# Mutating a minibinder against a carboxymuconolactone decarboxylase family protein

The target is a carboxymuconolactone decarboxylase family protein from Pseudonocardiaceae.

Target sequence: MTDNRAKALALLQEMIPGMLTEGDTPKVAAQGFAAEIGELSLDNVFGALWSRPGLDRRSRSILTIGILIALGATEELKVHFPIALVNGVTREELEEIVYHSAGYAGYPAASTARLAGMEVLDSEDAAQDHLRRLTGNGEKTTG

Starting binder: GTEKLKEILKEIRKSKSEEETEKLFKEYAKEGEKLLEEGALDKELRNDVILQIWAYLVVKKKMKNSEEFKKFAGEKLFKAFIENIGLLI

Structure prediction before any mutation:
């Protein structure tokens, strides 16, 4: 196993719970046109870039999400929003990232990011807590 | 069809307890796996199903490993997850 592959696997176990299978290599679909892109991404993005010590994983998630918003990468945002929570970004911080991105990436990109986030981050608990804070329901919340 | 999946999601959003939410997500996973076996899920809906389950497990259940995913969702949805999520990371 290459040094980058070993780093990638260790990192993915922490950042993307549930992705690793039995054995030491995650299955990346690799059929058809440009099929090697998944393995290149695993080794280079996760093994060689995410593993660098000069920026922590929380900050890397914030940067990644900002780039994905600007690209309109909705499907990738649905994965990276939960990853950011695992990496220590809070839901409230993710909301601020979306708001801030509108100033630099435009409101259409920010609105698309909001929809992706709603799909993977909104549960009845989160929606209820937000509604209670807006309506002043009277029940004290800690948030 | 996919009508039952949509109904279960509506019930999840109305749920008022963690126990009810977990039960409904188990039903959602069971229906998703059935439709996957029948070839009734296009790529977009398949990805939505696997991501909804994964996000629930990560965000609410604090899932830590693939064994927890497999136990909750079943082998076929787990296989679909590992085969397709790598294209999104």
């Amino acid at each position: 196993m290459t040094d980058n592959r070993a780093k990638a696997l260790a990192l993915l176990q922490e950042m993307i719970p549930g992705m690793l299978t039995e054995g030491d290599t995650p299955k990346v679909a690799a059929q058809g046109f440009a099929a090697e892109i998944g393995e290149l991404s695993l080794d280079n993005v996760f093994g060689a870039l995410w593993s660098r010590p000069g920026l922590d994983r929380r900050s890397r998630s914030i940067l990644t999400i900002g780039i994905l918003i600007a690209l309109g990468a909705t499907e990738e945002l649905k994965v990276h929003f939960p990853i950011a929570l695992v990496n220590g970004v809070t839901r409230e911080e993710l909301e601020e990232i979306v708001y801030h991105s509108a100033g630099y990436a435009g409101y259409p990109a920010a609105s698309t990011a909001r929809l992706a986030g709603m799909e993977v981050l909104d549960s009845e608990d989160a929606a209820q807590d937000h509604l209670r804070r807006l309506t002043g329901n009277g029940e004290k919340t800690t948030g | 069809g996919t009508e039952k999946l949509k109904e279960i999601l509506k019930e999840i959003r109305k749920s008022k307890s963690e126990e009810e939410t977990e039960k409904l997500f188990k039903e959602y996973a069971k229906e998703g796996e059935k439709l996957l076996e029948e070839g009734a899920l296009d790529k977009e809906l398949r990805n939505d199903v696997i991501l909804q389950i994964w996000a629930y497990l990560v965000v609410k259940k604090k899932m830590k490993n693939s064994e927890e995913f497999k136990k909750f969702a079943g082998e076929k949805l787990f296989k679909a997850f590992i085969e397709n999520i790598g294209l999104l990371i």

All structures and binding outcomes here are computed predictions, not measurements.

## L87->V/I89->H

Problem: Is L87->V/I89->H, at the binder's C-terminal end, predicted to bind better than the working design, initially the starting binder?

Solution: No, worse, so it is dropped. Binder I89 rests against target I16, M19 and F46; histidine trades this for a hydrogen bond to target S41, while V87 only grazes target E76. Lost hydrophobic packing may be the cost.

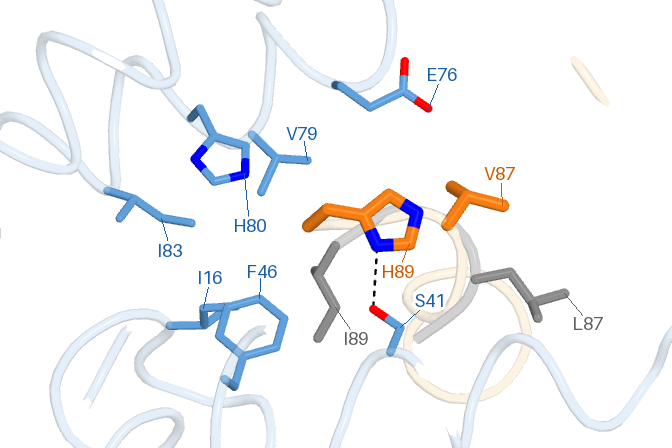
I89->H and L87->V near target I16, S41, F46 and E76, with old side chains gray, new ones orange and target residues blue. Throughout, dashed lines are the polar contacts of just the one model drawn; a bond that most other predictions lack is treated as absent in the text.

## W54->L/N65->D/L88->V

Problem: Does the model make W54->L/N65->D/L88->V a tighter or looser binder?

Solution: Much looser, with no reliable placement. Binder W54, in helix 3, normally contacts target I16, V79 and P82 and hydrogen-bonds to the P17 backbone, a bond leucine's side chain cannot make. However, the mutations at loop N65 and helix 5 L88 could also contribute.

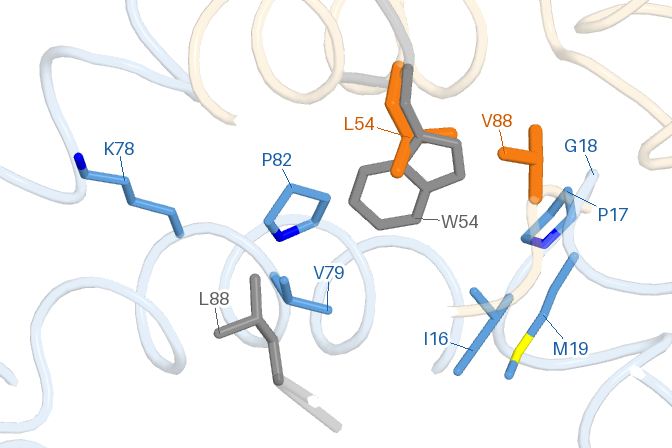
W54->L and L88->V, laid onto the earlier pose, near target I16, P17, V79 and P82.

## Q52->K/K64->Q

Problem: Rate Q52->K/K64->Q as positive, negative or null for predicted affinity.

Solution: Null, most likely, so the working design stays. In binder helix 3, K52 keeps glutamine's hydrogen bond to the target E119 backbone and adds a salt bridge to that residue. Loop position 64 remains peripheral. The pose shifts, bringing binder E44 near target E75, where repulsion may offset the gain.

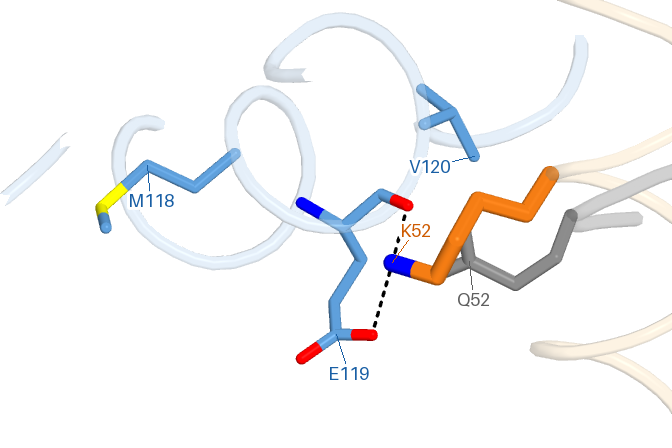
Q52->K beside target M118, E119 and V120.

## W54->K/I82->V

Problem: Is the W54->K/I82->V version expected to be a better binder?

Solution: No, far poorer, and its position is unresolved. Lysine replaces the binder's large ring with a charge beside a hydrophobic patch, a plausible mismatch. Binder I82, which contacts target T21 and K27 from helix 5, shrinks too.

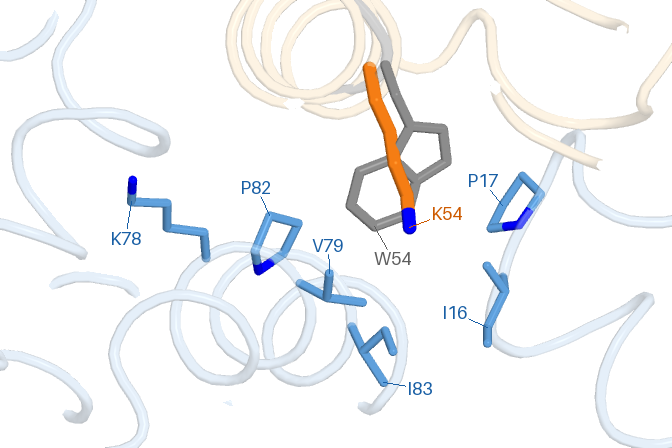
W54->K, laid onto the earlier pose, near target I16, P17, V79 and P82.

## I12->V/W54->F

Problem: Is predicted binding tighter or looser with I12->V/W54->F?

Solution: Far looser, again without a dependable pose. Phenylalanine is aromatic but smaller than tryptophan and lacks its hydrogen-bond donor. Binder I12, in helix 1, only skims target E124, so suspicion falls on losing W54, though neither mutation is isolated.

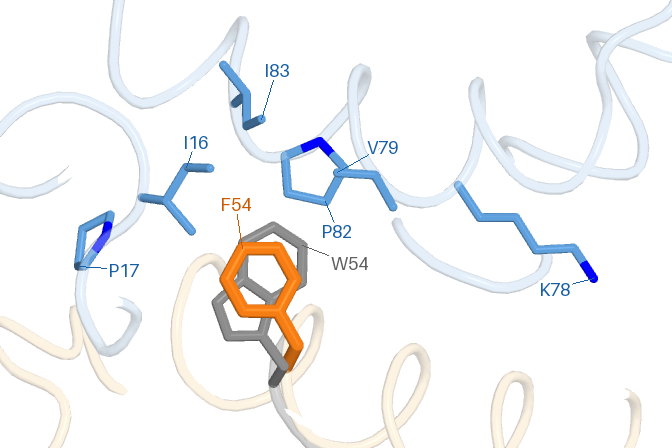
W54->F near target I16, P17, V79 and P82.

## K64->Y/N65->H

Problem: How does the binder loop pair K64->Y/N65->H rate for computed affinity?

Solution: Negative. Y64 gains packing on target P17 and a backbone hydrogen bond with G18, while H65 stays marginal. But binder Q52 and W54 lose their hydrogen bonds to the target backbone, suggesting that the new loop contacts disturb more useful ones.

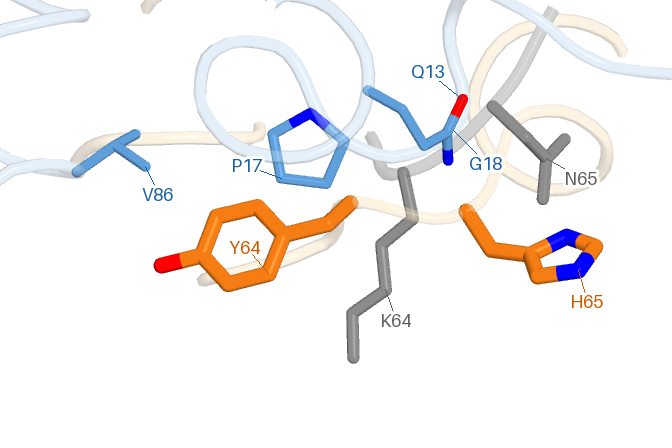
K64->Y and N65->H near target Q13, P17 and G18.

## I82->V

Problem: Does I82->V alone give a better predicted binder?

Solution: Yes, and it becomes the working design. Valine gives up contact with target T21 and K27 and just brushes M19. Meanwhile binder Q52 gains a hydrogen bond to target E119, and binder A55 reaches target P82. The smaller side chain may let helix 3 settle. This also implicates lysine in the W54->K/I82->V result.

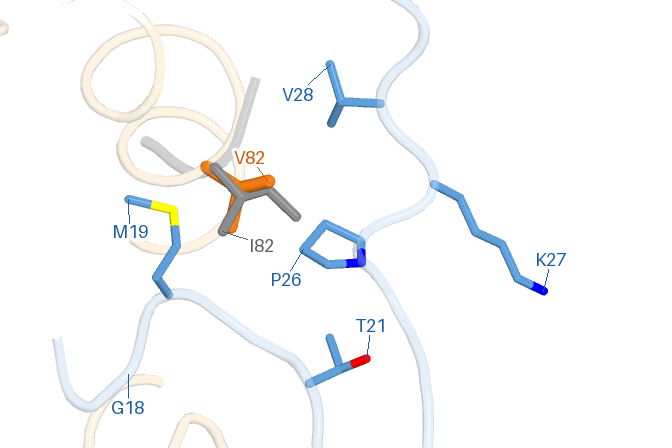
I82->V near target M19, T21 and K27.

## R13->I/L36->F

Problem: Is R13->I/L36->F modelled as tighter or looser?

Solution: Tighter, and both mutations are kept. In binder helix 1, R13 lies against target E124, whereas isoleucine meets A127 and Q128. Binder L5 and K6 also reach target L134, although binder D48 loses its salt bridge to target K78. Better seating of helix 1 seems likely; position 36, in helix 2, has no lasting target contact but could act indirectly.

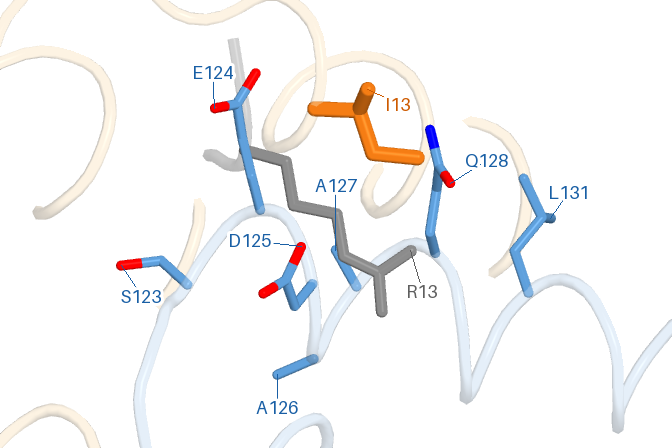
R13->I near target E124, A127 and Q128.

## F78->Y/L88->V

Problem: Is F78->Y/L88->V, in binder helix 5, positive, negative or null for expected affinity?

Solution: Positive, and both carry forward. Y78 exchanges packing on target T21 for a hydrogen bond to the M19 backbone, which its added hydroxyl makes possible. V88 still touches target E75 and V79 but leaves E76. Either mutation could be responsible.

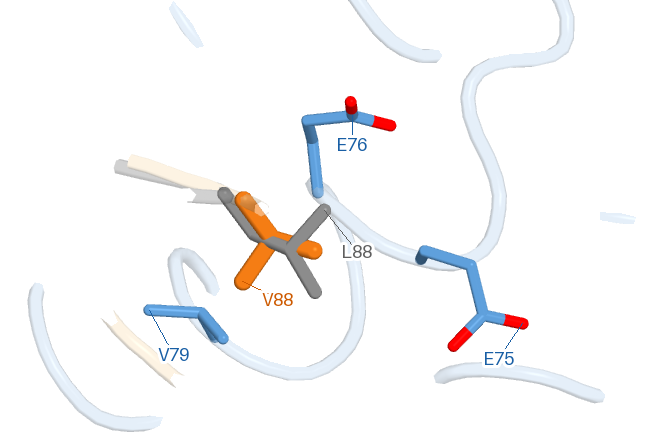
L88->V beside target E75, E76 and V79.

## T2->W/I85->K

Problem: Should T2->W/I85->K bind better, according to the model?

Solution: No, far worse. Near the binder's N-terminus, W2 touches target L134 just as threonine does. In helix 5, I85 contacts target I16, M19 and V79, but lysine retains only M19. A charge in this nonpolar site is the likelier problem.

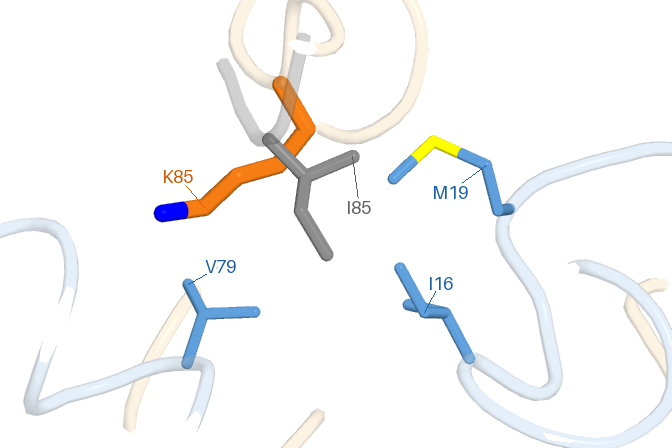
I85->K near target I16, M19 and V79.

## I85->V

Problem: Does I85->V tighten or loosen predicted binding?

Solution: It loosens it. Binder V85 reaches target M19 but misses I16 and V79. Being hydrophobic is apparently not enough: the site seems to need isoleucine's extra reach.

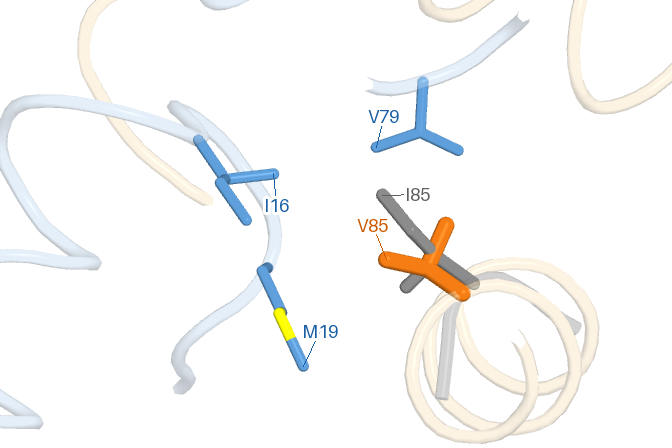
I85->V near target I16, M19 and V79.

## D48->F/I85->L

Problem: Rate the predicted effect of D48->F/I85->L on affinity.

Solution: Strongly negative. In binder helix 3, F48 lies against target E119, H130 and R133 but forfeits aspartate's salt bridge to R133. L85 has no lasting target contact despite matching isoleucine's size, suggesting that branching matters. Both losses may count.

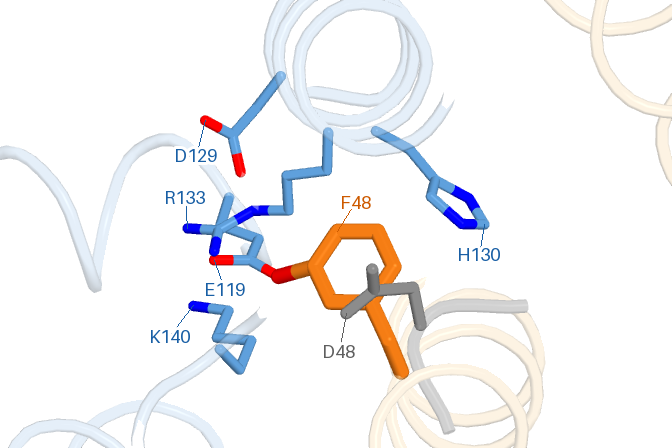
D48->F near target E119, H130 and R133.

## I13->Y

Problem: Is the I13->Y candidate a better binder in the model?

Solution: No, poorer. Tyrosine keeps target Q128 but swaps A127 for D125, and helix 3 loses contacts with target P17, A126 and R133. The bulky ring may unseat the binder.

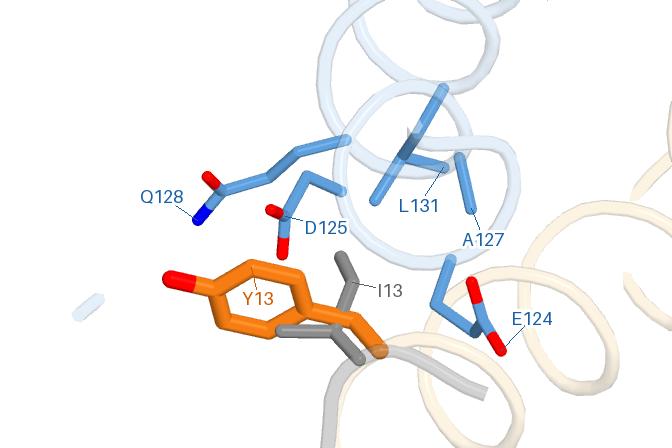
I13->Y near target D125, A127 and Q128.

## L9->F/L51->F

Problem: Is L9->F/L51->F expected to bind more tightly or more loosely?

Solution: Much more loosely. In binder helix 1, F9 keeps leucine's partners, target A127, H130 and L131. In helix 3, F51 trades target K78 and V120 for V79. Binder T2, I12 and F25 lose contacts too, so one or both rings may crowd the interface.

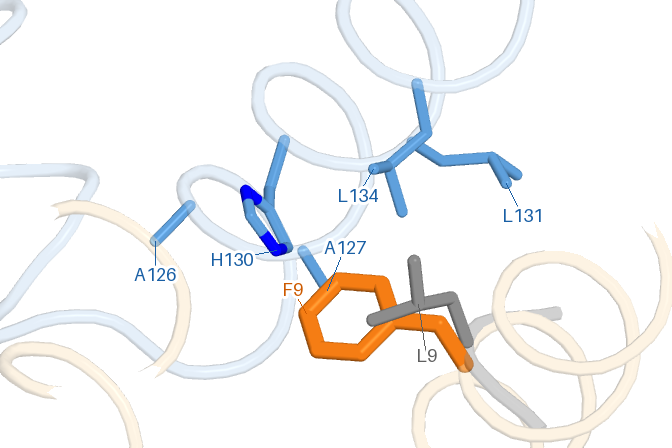
L9->F near target A127, H130 and L131.

## N65->Q

Problem: Is N65->Q positive, negative or null for modelled affinity?

Solution: Negative. Binder N65 merely brushes target G18, while the longer glutamine hydrogen-bonds to Q13. Elsewhere, binder L5 and D48 lose packing on target L134 and R133. The local contacts do not explain the decline.

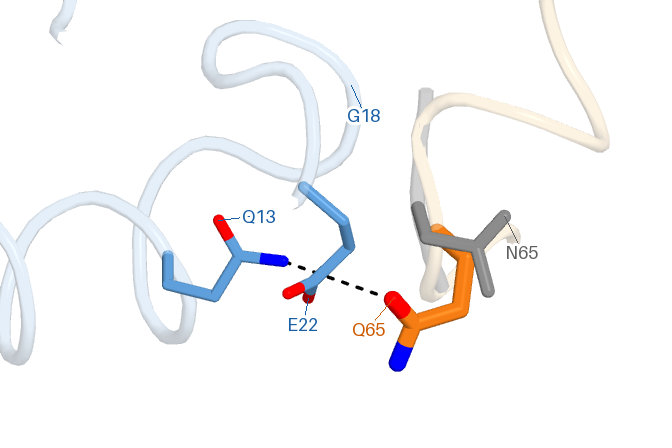
N65->Q near target Q13, G18 and E22.

## I12->V/A55->Q

Problem: Is I12->V/A55->Q predicted to improve on the working design?

Solution: No, it is far poorer. Binder position 12 still touches target A127, and position 55, in helix 3, still touches V120, so contacts explain little. Glutamine may be too large or polar there, but I12->V also appears in an earlier poor candidate.

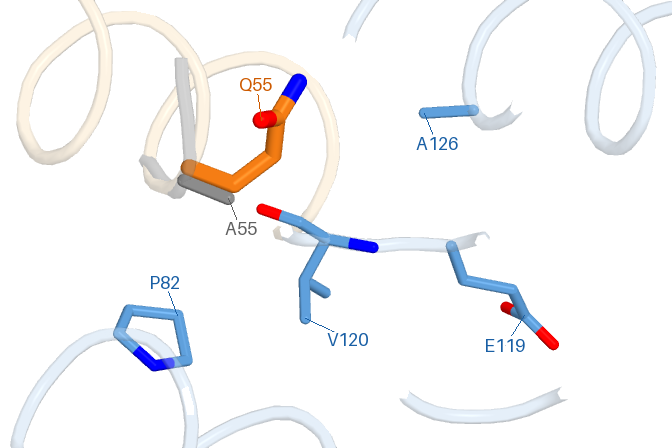
A55->Q near target P82, E119 and V120.

## A55->G/M63->V/G86->F

Problem: Is computed binding tighter or looser with A55->G/M63->V/G86->F?

Solution: Tighter, and all three are kept. In binder helix 5, G86 hardly reaches target V28, whereas phenylalanine nestles against M19, P26, V28 and L42. G55 eases away from target V120, and loop V63 keeps target P17 but loses G18. Filling the hydrophobic site is an appealing explanation, though it is not tested alone.

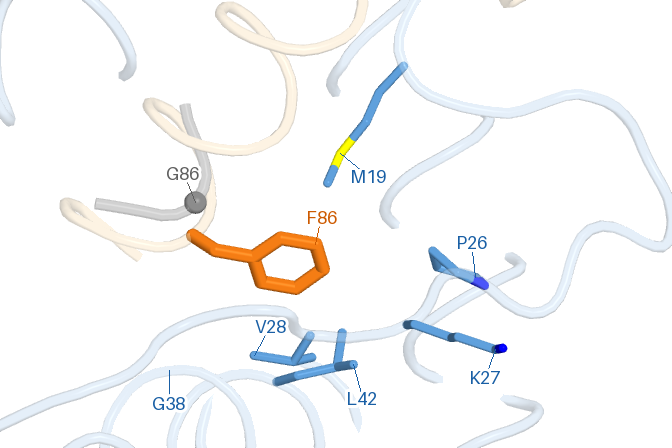
G86->F near target M19, P26, V28 and L42.

## Q52->M/F86->D

Problem: How does Q52->M/F86->D rate for predicted affinity?

Solution: Strongly negative. Binder M52 adds packing on target A127 but loses the hydrogen bond to E119. D86 abandons all of phenylalanine's contacts, as might be expected of a charge facing nonpolar residues. Either loss could matter.

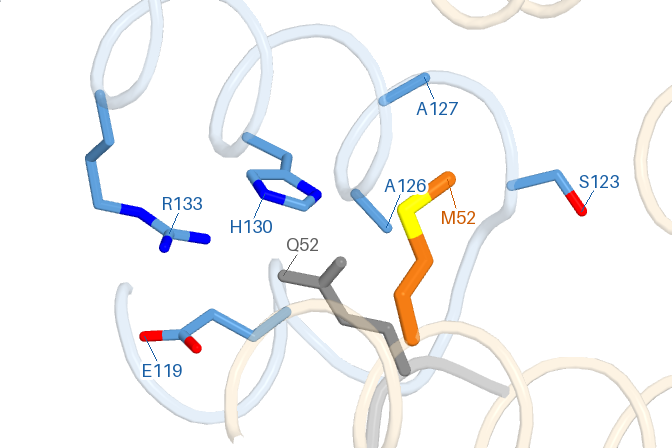
Q52->M near target E119, A126, A127 and H130.

## What this target wants from a binder

The best design carries R13->I/L36->F/A55->G/M63->V/F78->Y/I82->V/G86->F/L88->V. It has a confidently modelled interface and is predicted to bind far better than the start.

Final binder: GTEKLKEILKEIIKSKSEEETEKLFKEYAKEGEKLFEEGALDKELRNDVILQIWGYLVVKKKVKNSEEFKKFAGEKLYKAFVENIFLVI

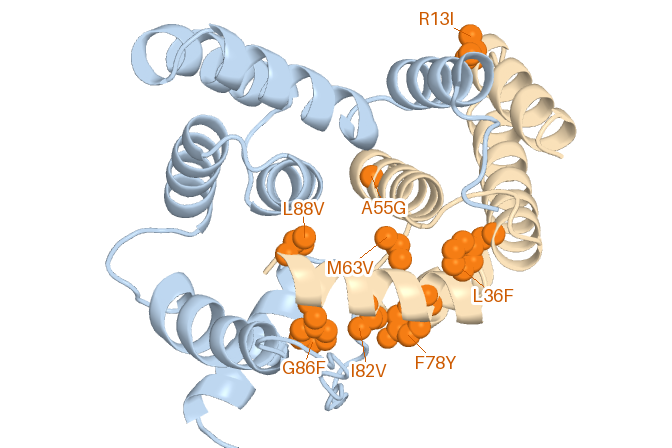
The final complex, with the target pale blue, the binder pale orange and side chains that differ from the start as orange spheres.

The predictions favor well-fitted hydrophobic side chains: binder W54 against target I16, V79 and P82; I85 against I16, M19 and V79; F86 against M19, P26, V28 and L42; and I89 against F46. Along binder helix 1, they favor aliphatic L9, I12 and I13 facing the target helix around A127.

The favored polar contacts join binder D48 to target K78 and R133, binder Q52 to target E119, and binder Y78 to the target M19 backbone. Small residues appear to suit binder positions 55 and 82.

The predictions discourage replacing binder W54 or I85, placing charges at 85 or 86, adding aromatic bulk at 9, 13 or 51, and enlarging N65. The evidence is cleanest at 13, 65, 82 and 85, where mutations are tested singly; the rest is inferred from combinations.